# Editing a minibinder against an FCP1 homology domain

The binder covered a surface made mostly of loops on an FCP1 homology domain-containing protein from Comamonadaceae. A tryptophan, a proline, a phenylalanine and a tyrosine offered rings to pack against. Beside them, exposed backbone offered hydrogen bonds, and charged side chains lined the rim.

Target sequence: MSILFLDFDGVLHPEHCHASKHFCCLPILEDALRHVPACQVVITSTWRLEKSFEDLLQRFSLDITALIDGVTPRYCELVNVPNTLVGYDREAECHAWLWANKLPHCNWVAVDDRSWLYRPFCKSLFLVDGRTGLTQATGSQLAARLQSLF

The binder was a three-helix minibinder of 74 residues.

Starting sequence: DEFEKQIDNFFRDFKKKGMSVSVLKNYFKDMVIAAKEDEDYEYLQEQIDKFKRIAKDDYGMDVSELDKILEEVQ

All structures and binding effects described here were computed rather than measured, so however plausible, they remain predictions.

The binder's first helix ran past target S115, W116 and L127. Its second lay against target Y88 and P120, and all three contributed side chains around target F121.

## Trial 1: D13Y + A34S

Binder D13, in the first helix, rested against target W116, while A34, in the second, grazed target P120 and F121. With D13Y + A34S introduced, predicted binding was far looser, and the starting design was kept.

Both new residues kept those contacts, and binder Y43 reached target F121. However, binder K16 lost its salt bridge to target E15, and K17 and L44 left target W116 and F121, respectively. Accommodating the bulky tyrosine may have shifted the binder, though the serine could also have contributed.

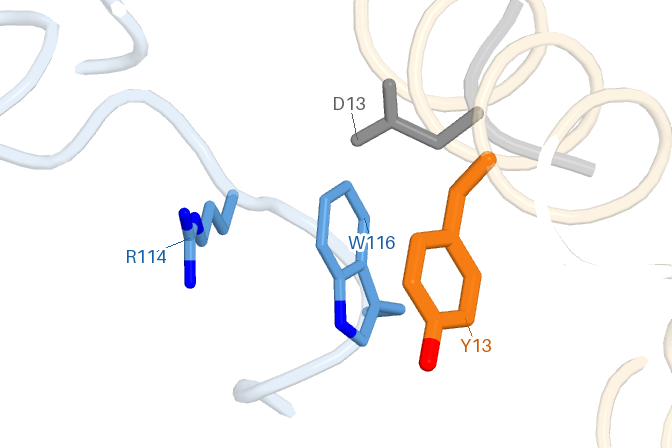
D13Y is shown near target R114 and W116, with the old side chain gray, the new one orange and target residues blue. Only one of the repeated predictions is pictured each time, with dashes for its possible hydrogen bonds; the discussion ignores those that don't recur across predictions.

## Trial 2: K17R + Y27W

Binder K17, late in the first helix, lay against target W116, and Y27, in the second, met target Y88 and P120. In the prediction, K17R + Y27W appeared to impair binding severely, and the pair was dropped.

The variant could not be placed reliably on the target. Both side chains grew, so crowding was possible, but there were no trustworthy contacts to test that idea.

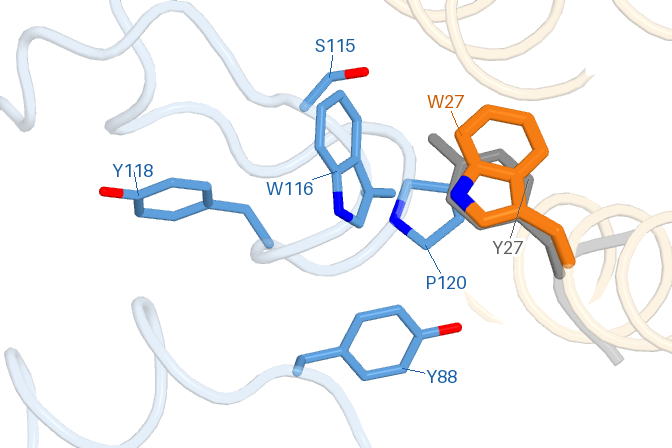
Y27W is shown with target Y88, W116 and P120.

## Trial 3: E2Q + E39P

Binder E2, at the start of the first helix, hydrogen-bonded to the backbone of target L127 and formed a salt bridge with target R145. Binder E39 sat in a loop without lasting target contact. Once the binder acquired E2Q + E39P, the complex was predicted to be more stable, and this became the best design so far.

Q2 kept the backbone hydrogen bond without the salt bridge, suggesting that the charge was dispensable. P39 stayed clear of the target but may have stiffened its loop. Either edit could have supplied the gain.

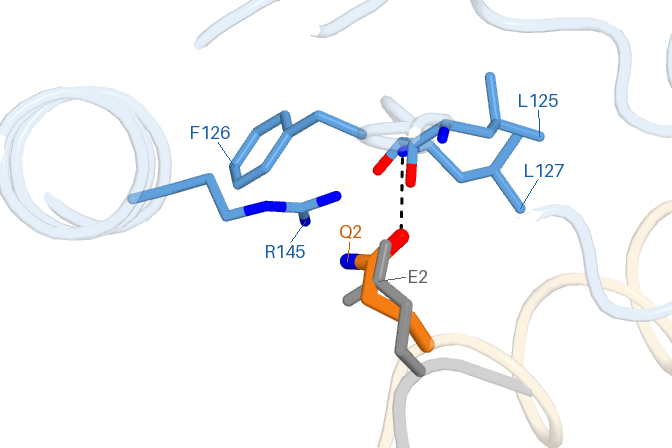
E2Q is shown with target L125, F126, L127 and R145.

## Trial 4: F3Q + Q6L

In the binder's first helix, F3 leaned on target F121 and K123. Nearby, Q6 touched target S115 and L125 and hydrogen-bonded to the backbone of target F121 and C122. Built from the best design so far, the F3Q + Q6L variant was the weaker predicted binder and was set aside.

Q3 retained only target F121, while L6 lay against target S115, P120 and F121. A leucine side chain cannot hydrogen-bond, which probably mattered, as might the loss of the aromatic ring at position 3.

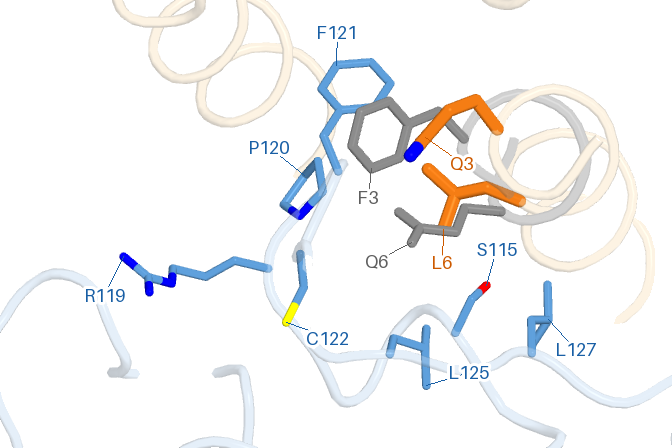
Q6L and F3Q are shown with target S115, P120, F121, C122 and L125.

## Trial 5: K5L + D13N

Binder K5, in the first helix, only brushed target L127 and Q141. In the best design so far, D13 both touched and hydrogen-bonded to target W116. Introducing K5L + D13N left predicted binding about steady, and the pair was not adopted.

L5 still brushed target L127. N13 stayed against target W116 without the hydrogen bond, while the backbone of binder F10 gained one to target S115. These changes may have been minor or may have offset each other.

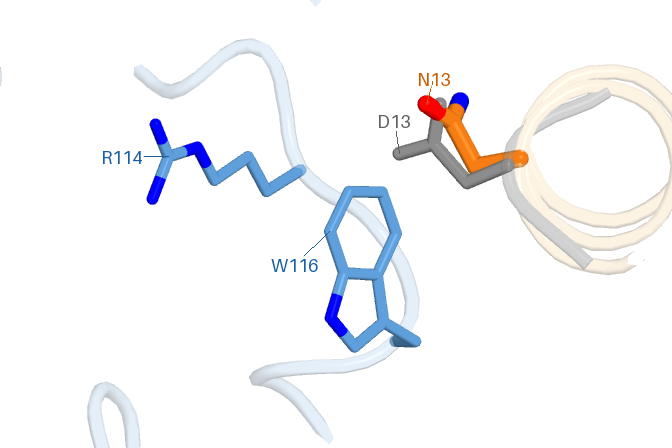
D13N is shown beside target R114 and W116.

## Trial 6: F3R + K5H

Binder F3 contacted target F121 and K123, while K5 skimmed target L127 and Q141. As modelled, F3R + K5H appeared to impair binding, so neither edit was kept.

R3 touched only target F121, and H5 remained peripheral. Binder K16 and Y27 gained contacts, but Q6 lost its hold on target C122 and L125, and I48 left target F121. A positive charge near target K123 may have been a poor substitute for a nonpolar ring.

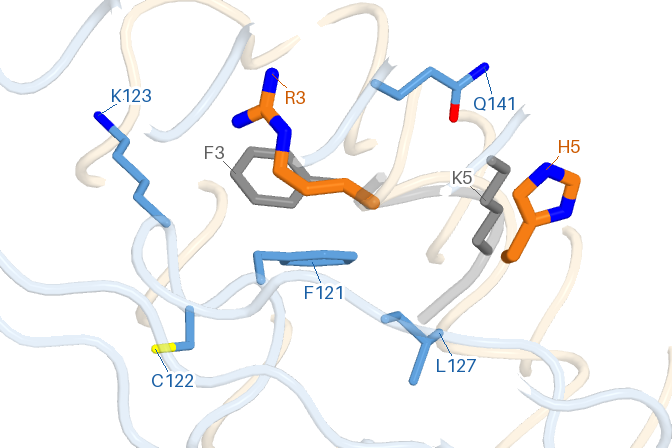
F3R and K5H are shown with target F121, K123, L127 and Q141.

## Trial 7: D30L + Q47L

Binder D30, in the second helix, hydrogen-bonded to target Y88 and lay against both it and P120. Binder Q47, in the third, touched target F121. With D30L + Q47L, the complex was predicted to be far less stable, and the variant was discarded.

Both leucines preserved the packing, but the bond to target Y88 vanished. Target W116 also lost its contact with binder F10 and its hydrogen bond with D13. Depriving the tyrosine of a polar partner was a plausible cause.

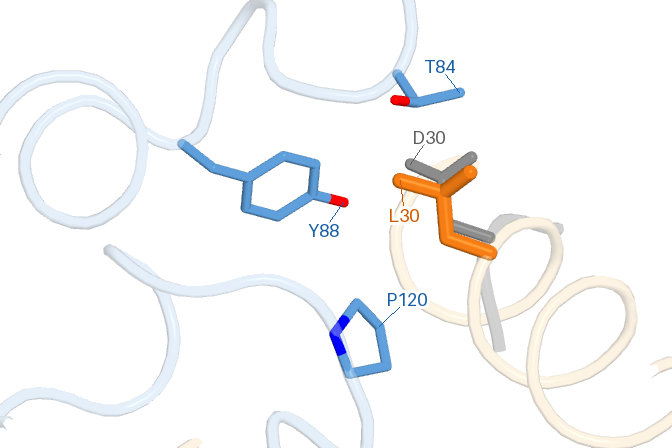
D30L is shown with target T84, Y88 and P120.

## Trial 8: F3Y + L44M

Binder F3 and third-helix L44 both rested on target F121, with F3 also reaching target K123. The F3Y + L44M variant was predicted to bind about as well as the best design so far, which stayed in place.

Both replacements still met target F121, which gained binder I7 as a neighbour and lost I48. Keeping one side chain aromatic and the other long and nonpolar probably preserved a similar enclosure.

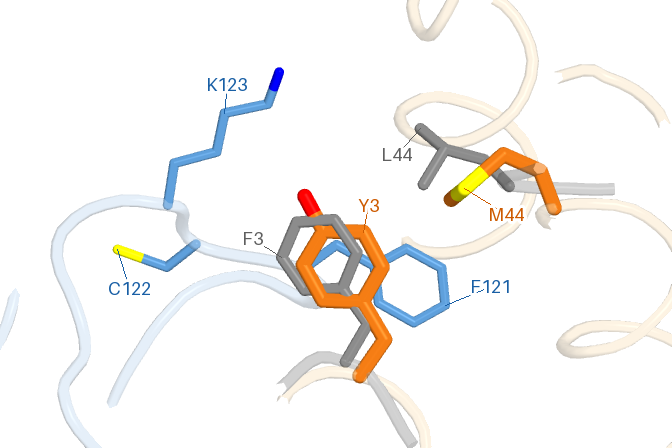
F3Y and L44M are shown with target F121, C122 and K123.

## Trial 9: Q2M + A35W

Binder Q2 hydrogen-bonded to the backbone of target L127, and A35, in the second helix, just reached target F121. When Q2M + A35W was introduced, computed binding became far looser, and the edits were dropped.

No dependable bound arrangement emerged. Methionine lacks glutamine's hydrogen-bonding amide, and tryptophan needs much more room than alanine, but both explanations remained conjecture.

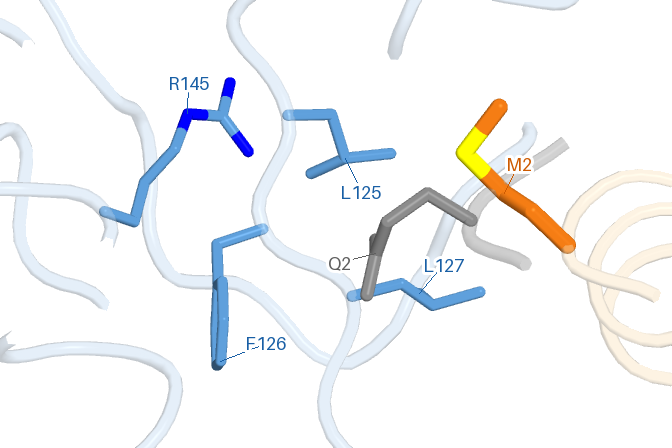
Q2M is shown with target L125, F126, L127 and R145.

## Trial 10: L44V + Q47M

Binder L44 and Q47 met target F121 from neighbouring turns of the third helix. In the model, L44V + Q47M appeared to impair binding greatly, and the pair was not retained.

Both new residues still touched that ring, but binder I48 no longer did, and loop residue M19 came away from target W116. Valine is shorter than leucine and less suited to helices, so it may have disturbed the packing, though its effect was not separated from the methionine's.

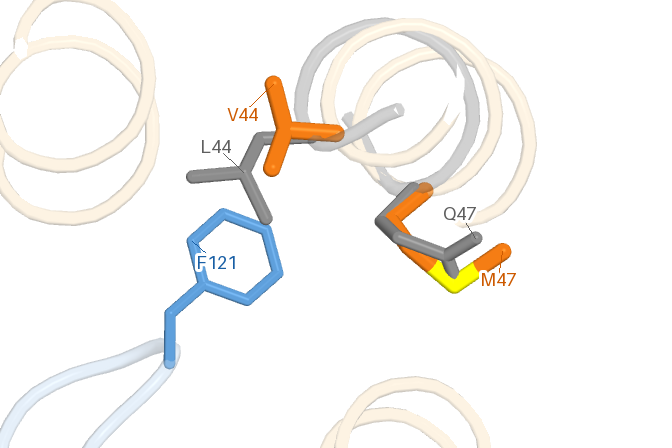
L44V and Q47M are shown around target F121.

## Trial 11: Q6D + Y27F

Binder Q6 hydrogen-bonded to the backbone of target F121 and C122, while Y27 covered target Y88 and P120. Once the binder carried Q6D + Y27F, the complex was expected to be far less stable, so the best design so far stood.

The binder's placement was too uncertain to reveal contacts. Aspartate is shorter than glutamine and cannot donate the same hydrogen bonds, a plausible handicap here, although the missing tyrosine hydroxyl could also have mattered.

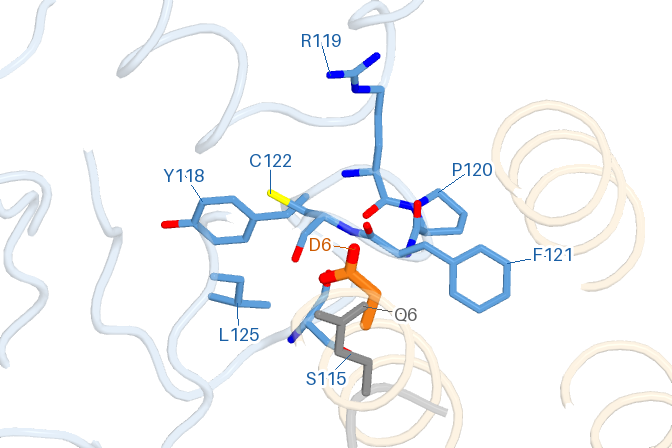
Q6D is shown with target S115, F121, C122 and L125, with the variant laid onto the earlier design's pose.

## Trial 12: M31F + I48V

Binder M31, in the second helix, spanned target P120 and F121, and I48, in the third, met target F121. The M31F + I48V variant was a much weaker predicted binder than the best design so far and was set aside.

F31 kept both partners, but V48 had no lasting contact. Binder A35 moved against target F121 as L44 left it, and D13 lost its hydrogen bond to target W116. A rigid ring combined with a shortened side chain probably distorted the pocket.

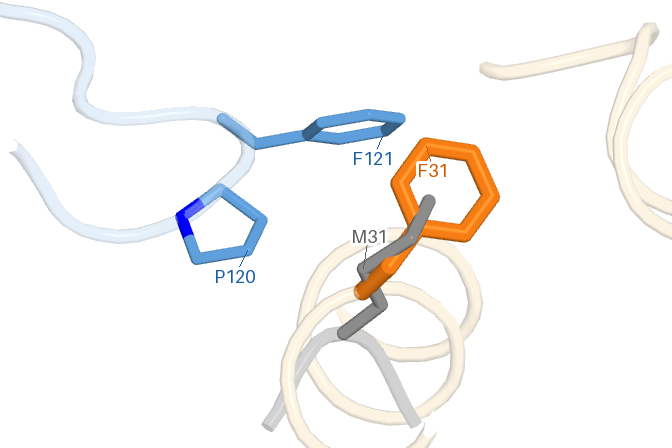
M31F is shown with target P120 and F121.

## Trial 13: N9A + Y27W

Binder N9, in the first helix, hydrogen-bonded to target S115 and to the backbone of target D113 and S115, and also touched target L127. Binder Y27 lay on target Y88 and P120. Introducing N9A + Y27W gave far looser predicted binding, and neither edit was carried forward.

A9 made only glancing contacts, while W27 kept the tyrosine's partners. Binder Q6 shifted from target C122 and L125 toward R119 and P120. Losing the asparagine's hydrogen bonds probably hurt, though the tryptophan may have shared responsibility.

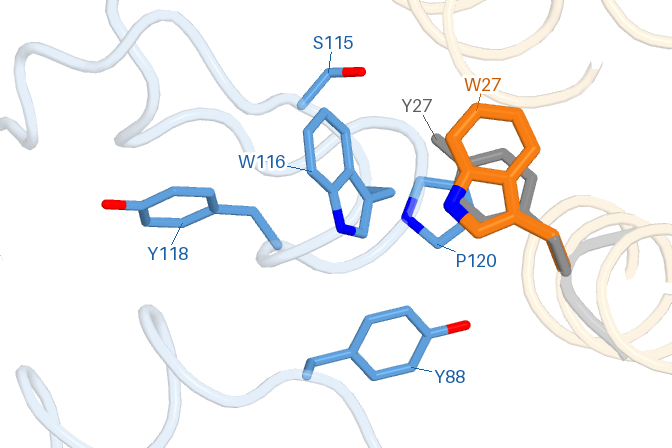
Y27W is shown among target Y88, S115, W116 and P120.

## Trial 14: R12H + M31G

Binder R12, in the first helix, sat close to the like charge of target R131, and M31 covered target P120 and F121. By prediction, R12H + M31G appeared to impair binding, and the pair was dropped.

H12 had no persistent contact, and G31 scarcely reached the target. Hydrogen bonds rearranged around binder Q6 and F10, while K17 and M19 left target W116. Any relief from repulsion was perhaps outweighed by lost packing and glycine's tendency to loosen helices.

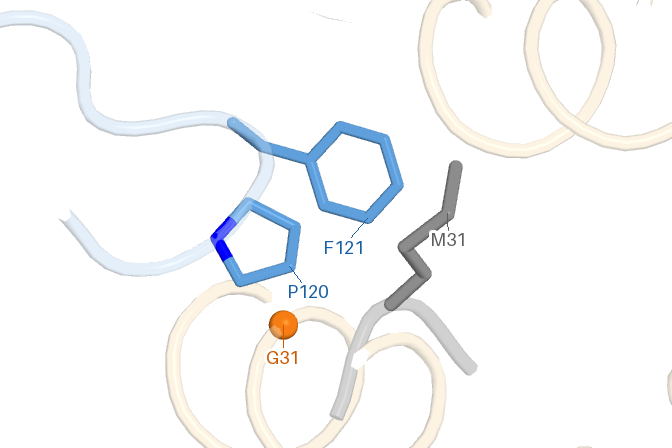
M31G is shown beside target P120 and F121.

## Trial 15: K5L + Q47L

Binder K5 lightly touched target L127 and Q141, and Q47 rested against target F121. With K5L + Q47L, the complex was predicted to be more stable. The variant, still carrying E2Q + E39P, became the best design so far.

L5 brushed target L127 and L47 met target F121, so no new contact explained the gain. Leucine plausibly suited the nonpolar ring better than glutamine, although neither edit was tested alone. The result also suggested that D30L was the liability in trial 7.

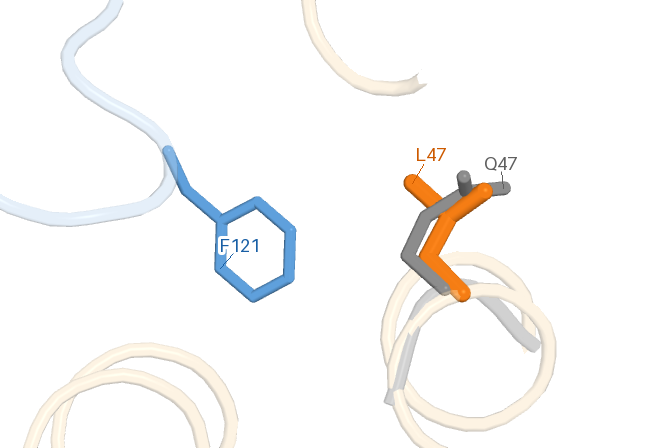
Q47L is shown beside target F121.

## Trial 16: K17R + Y27W

Binder K17 still leaned on target W116, and Y27 on target Y88 and P120. Rebuilt from the best design so far, the K17R + Y27W variant was the weaker predicted binder and was not kept.

Both replacements preserved their packing, but R17 approached the positive charge of target R114. Binder R12 also lost a salt bridge to target E15 that was present in the parent design. Repulsion, added bulk or both could have accounted for the decline.

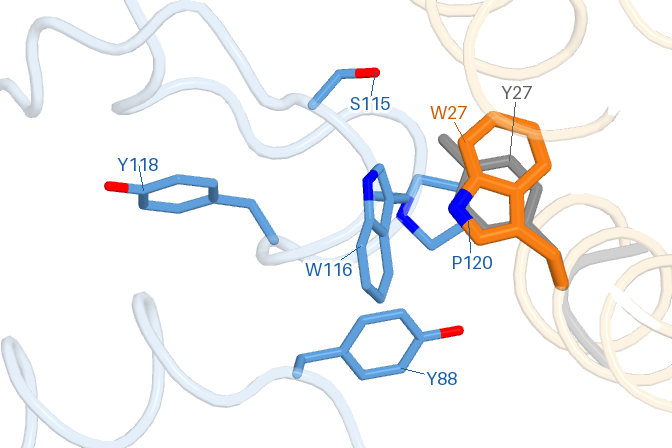
Y27W is shown with target Y88, W116, Y118 and P120.

## Trial 17: F3M + Y27W

Binder F3 contacted target F121 and K123, and Y27 bridged target Y88 and P120. With F3M + Y27W introduced, modelled binding was far looser, and the variant was discarded.

M3 retained only target F121, and W27 only target P120. Binder Q2 left target F126, Q6 lost its bond to target C122, and F10 left target W116. Every variant containing Y27W fared poorly, suggesting that the larger ring fitted badly, though another edit always accompanied it.

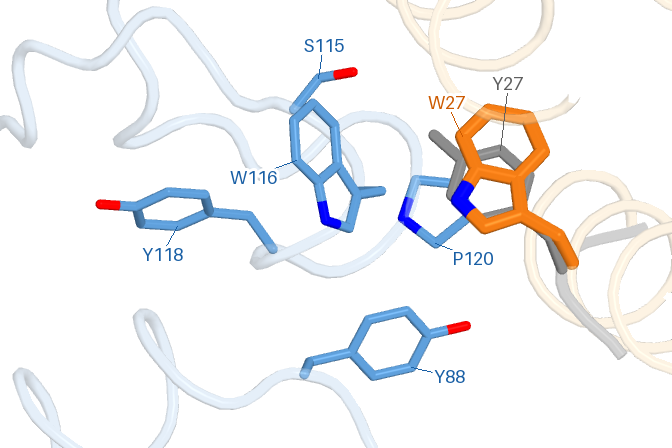
Y27W is shown near target Y88, W116 and P120.

## The final design: E2Q + K5L + E39P + Q47L

The best design overall came from trial 15. It was predicted to bind far better than the starting design, and its interface was modelled with confidence.

Final sequence: DQFELQIDNFFRDFKKKGMSVSVLKNYFKDMVIAAKEDPDYEYLQELIDKFKRIAKDDYGMDVSELDKILEEVQ

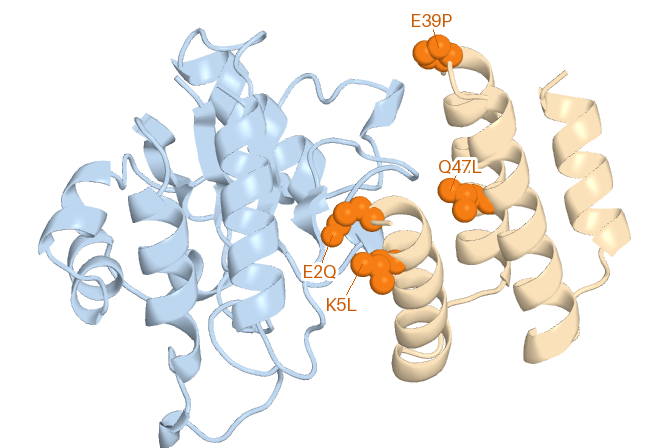
The whole final complex is shown with the target pale blue, the binder pale orange and side chains that differ from the start as orange spheres.

## What this target wants from a binder

The predictions favored amide side chains along the target's exposed backbone: binder Q2 at target L127, Q6 at target F121 and C122, and N9 at target D113 and S115.

Around target F121, they favored a nonpolar pocket of binder F3, M31, L44, L47 and I48, with Y3 and M44 tolerated together. Binder F10, D13, K17 and M19 covered target W116, while Y27 and the hydrogen-bonding D30 suited target Y88 and P120. At the rim, binder R12 and K16 paired with target E15, and D38 with target K123.

Because edits came in pairs, the cautions are inferences. The predictions disfavored variants that removed hydrogen-bonding groups at binder positions 2, 6, 9 or 30, lost the aromatic ring at 3, shortened 31, 44 or 48, or put bulky new rings at 13, 27, 31 or 35. They favored modest edits that preserved both the backbone hydrogen bonds and the close fit around target F121.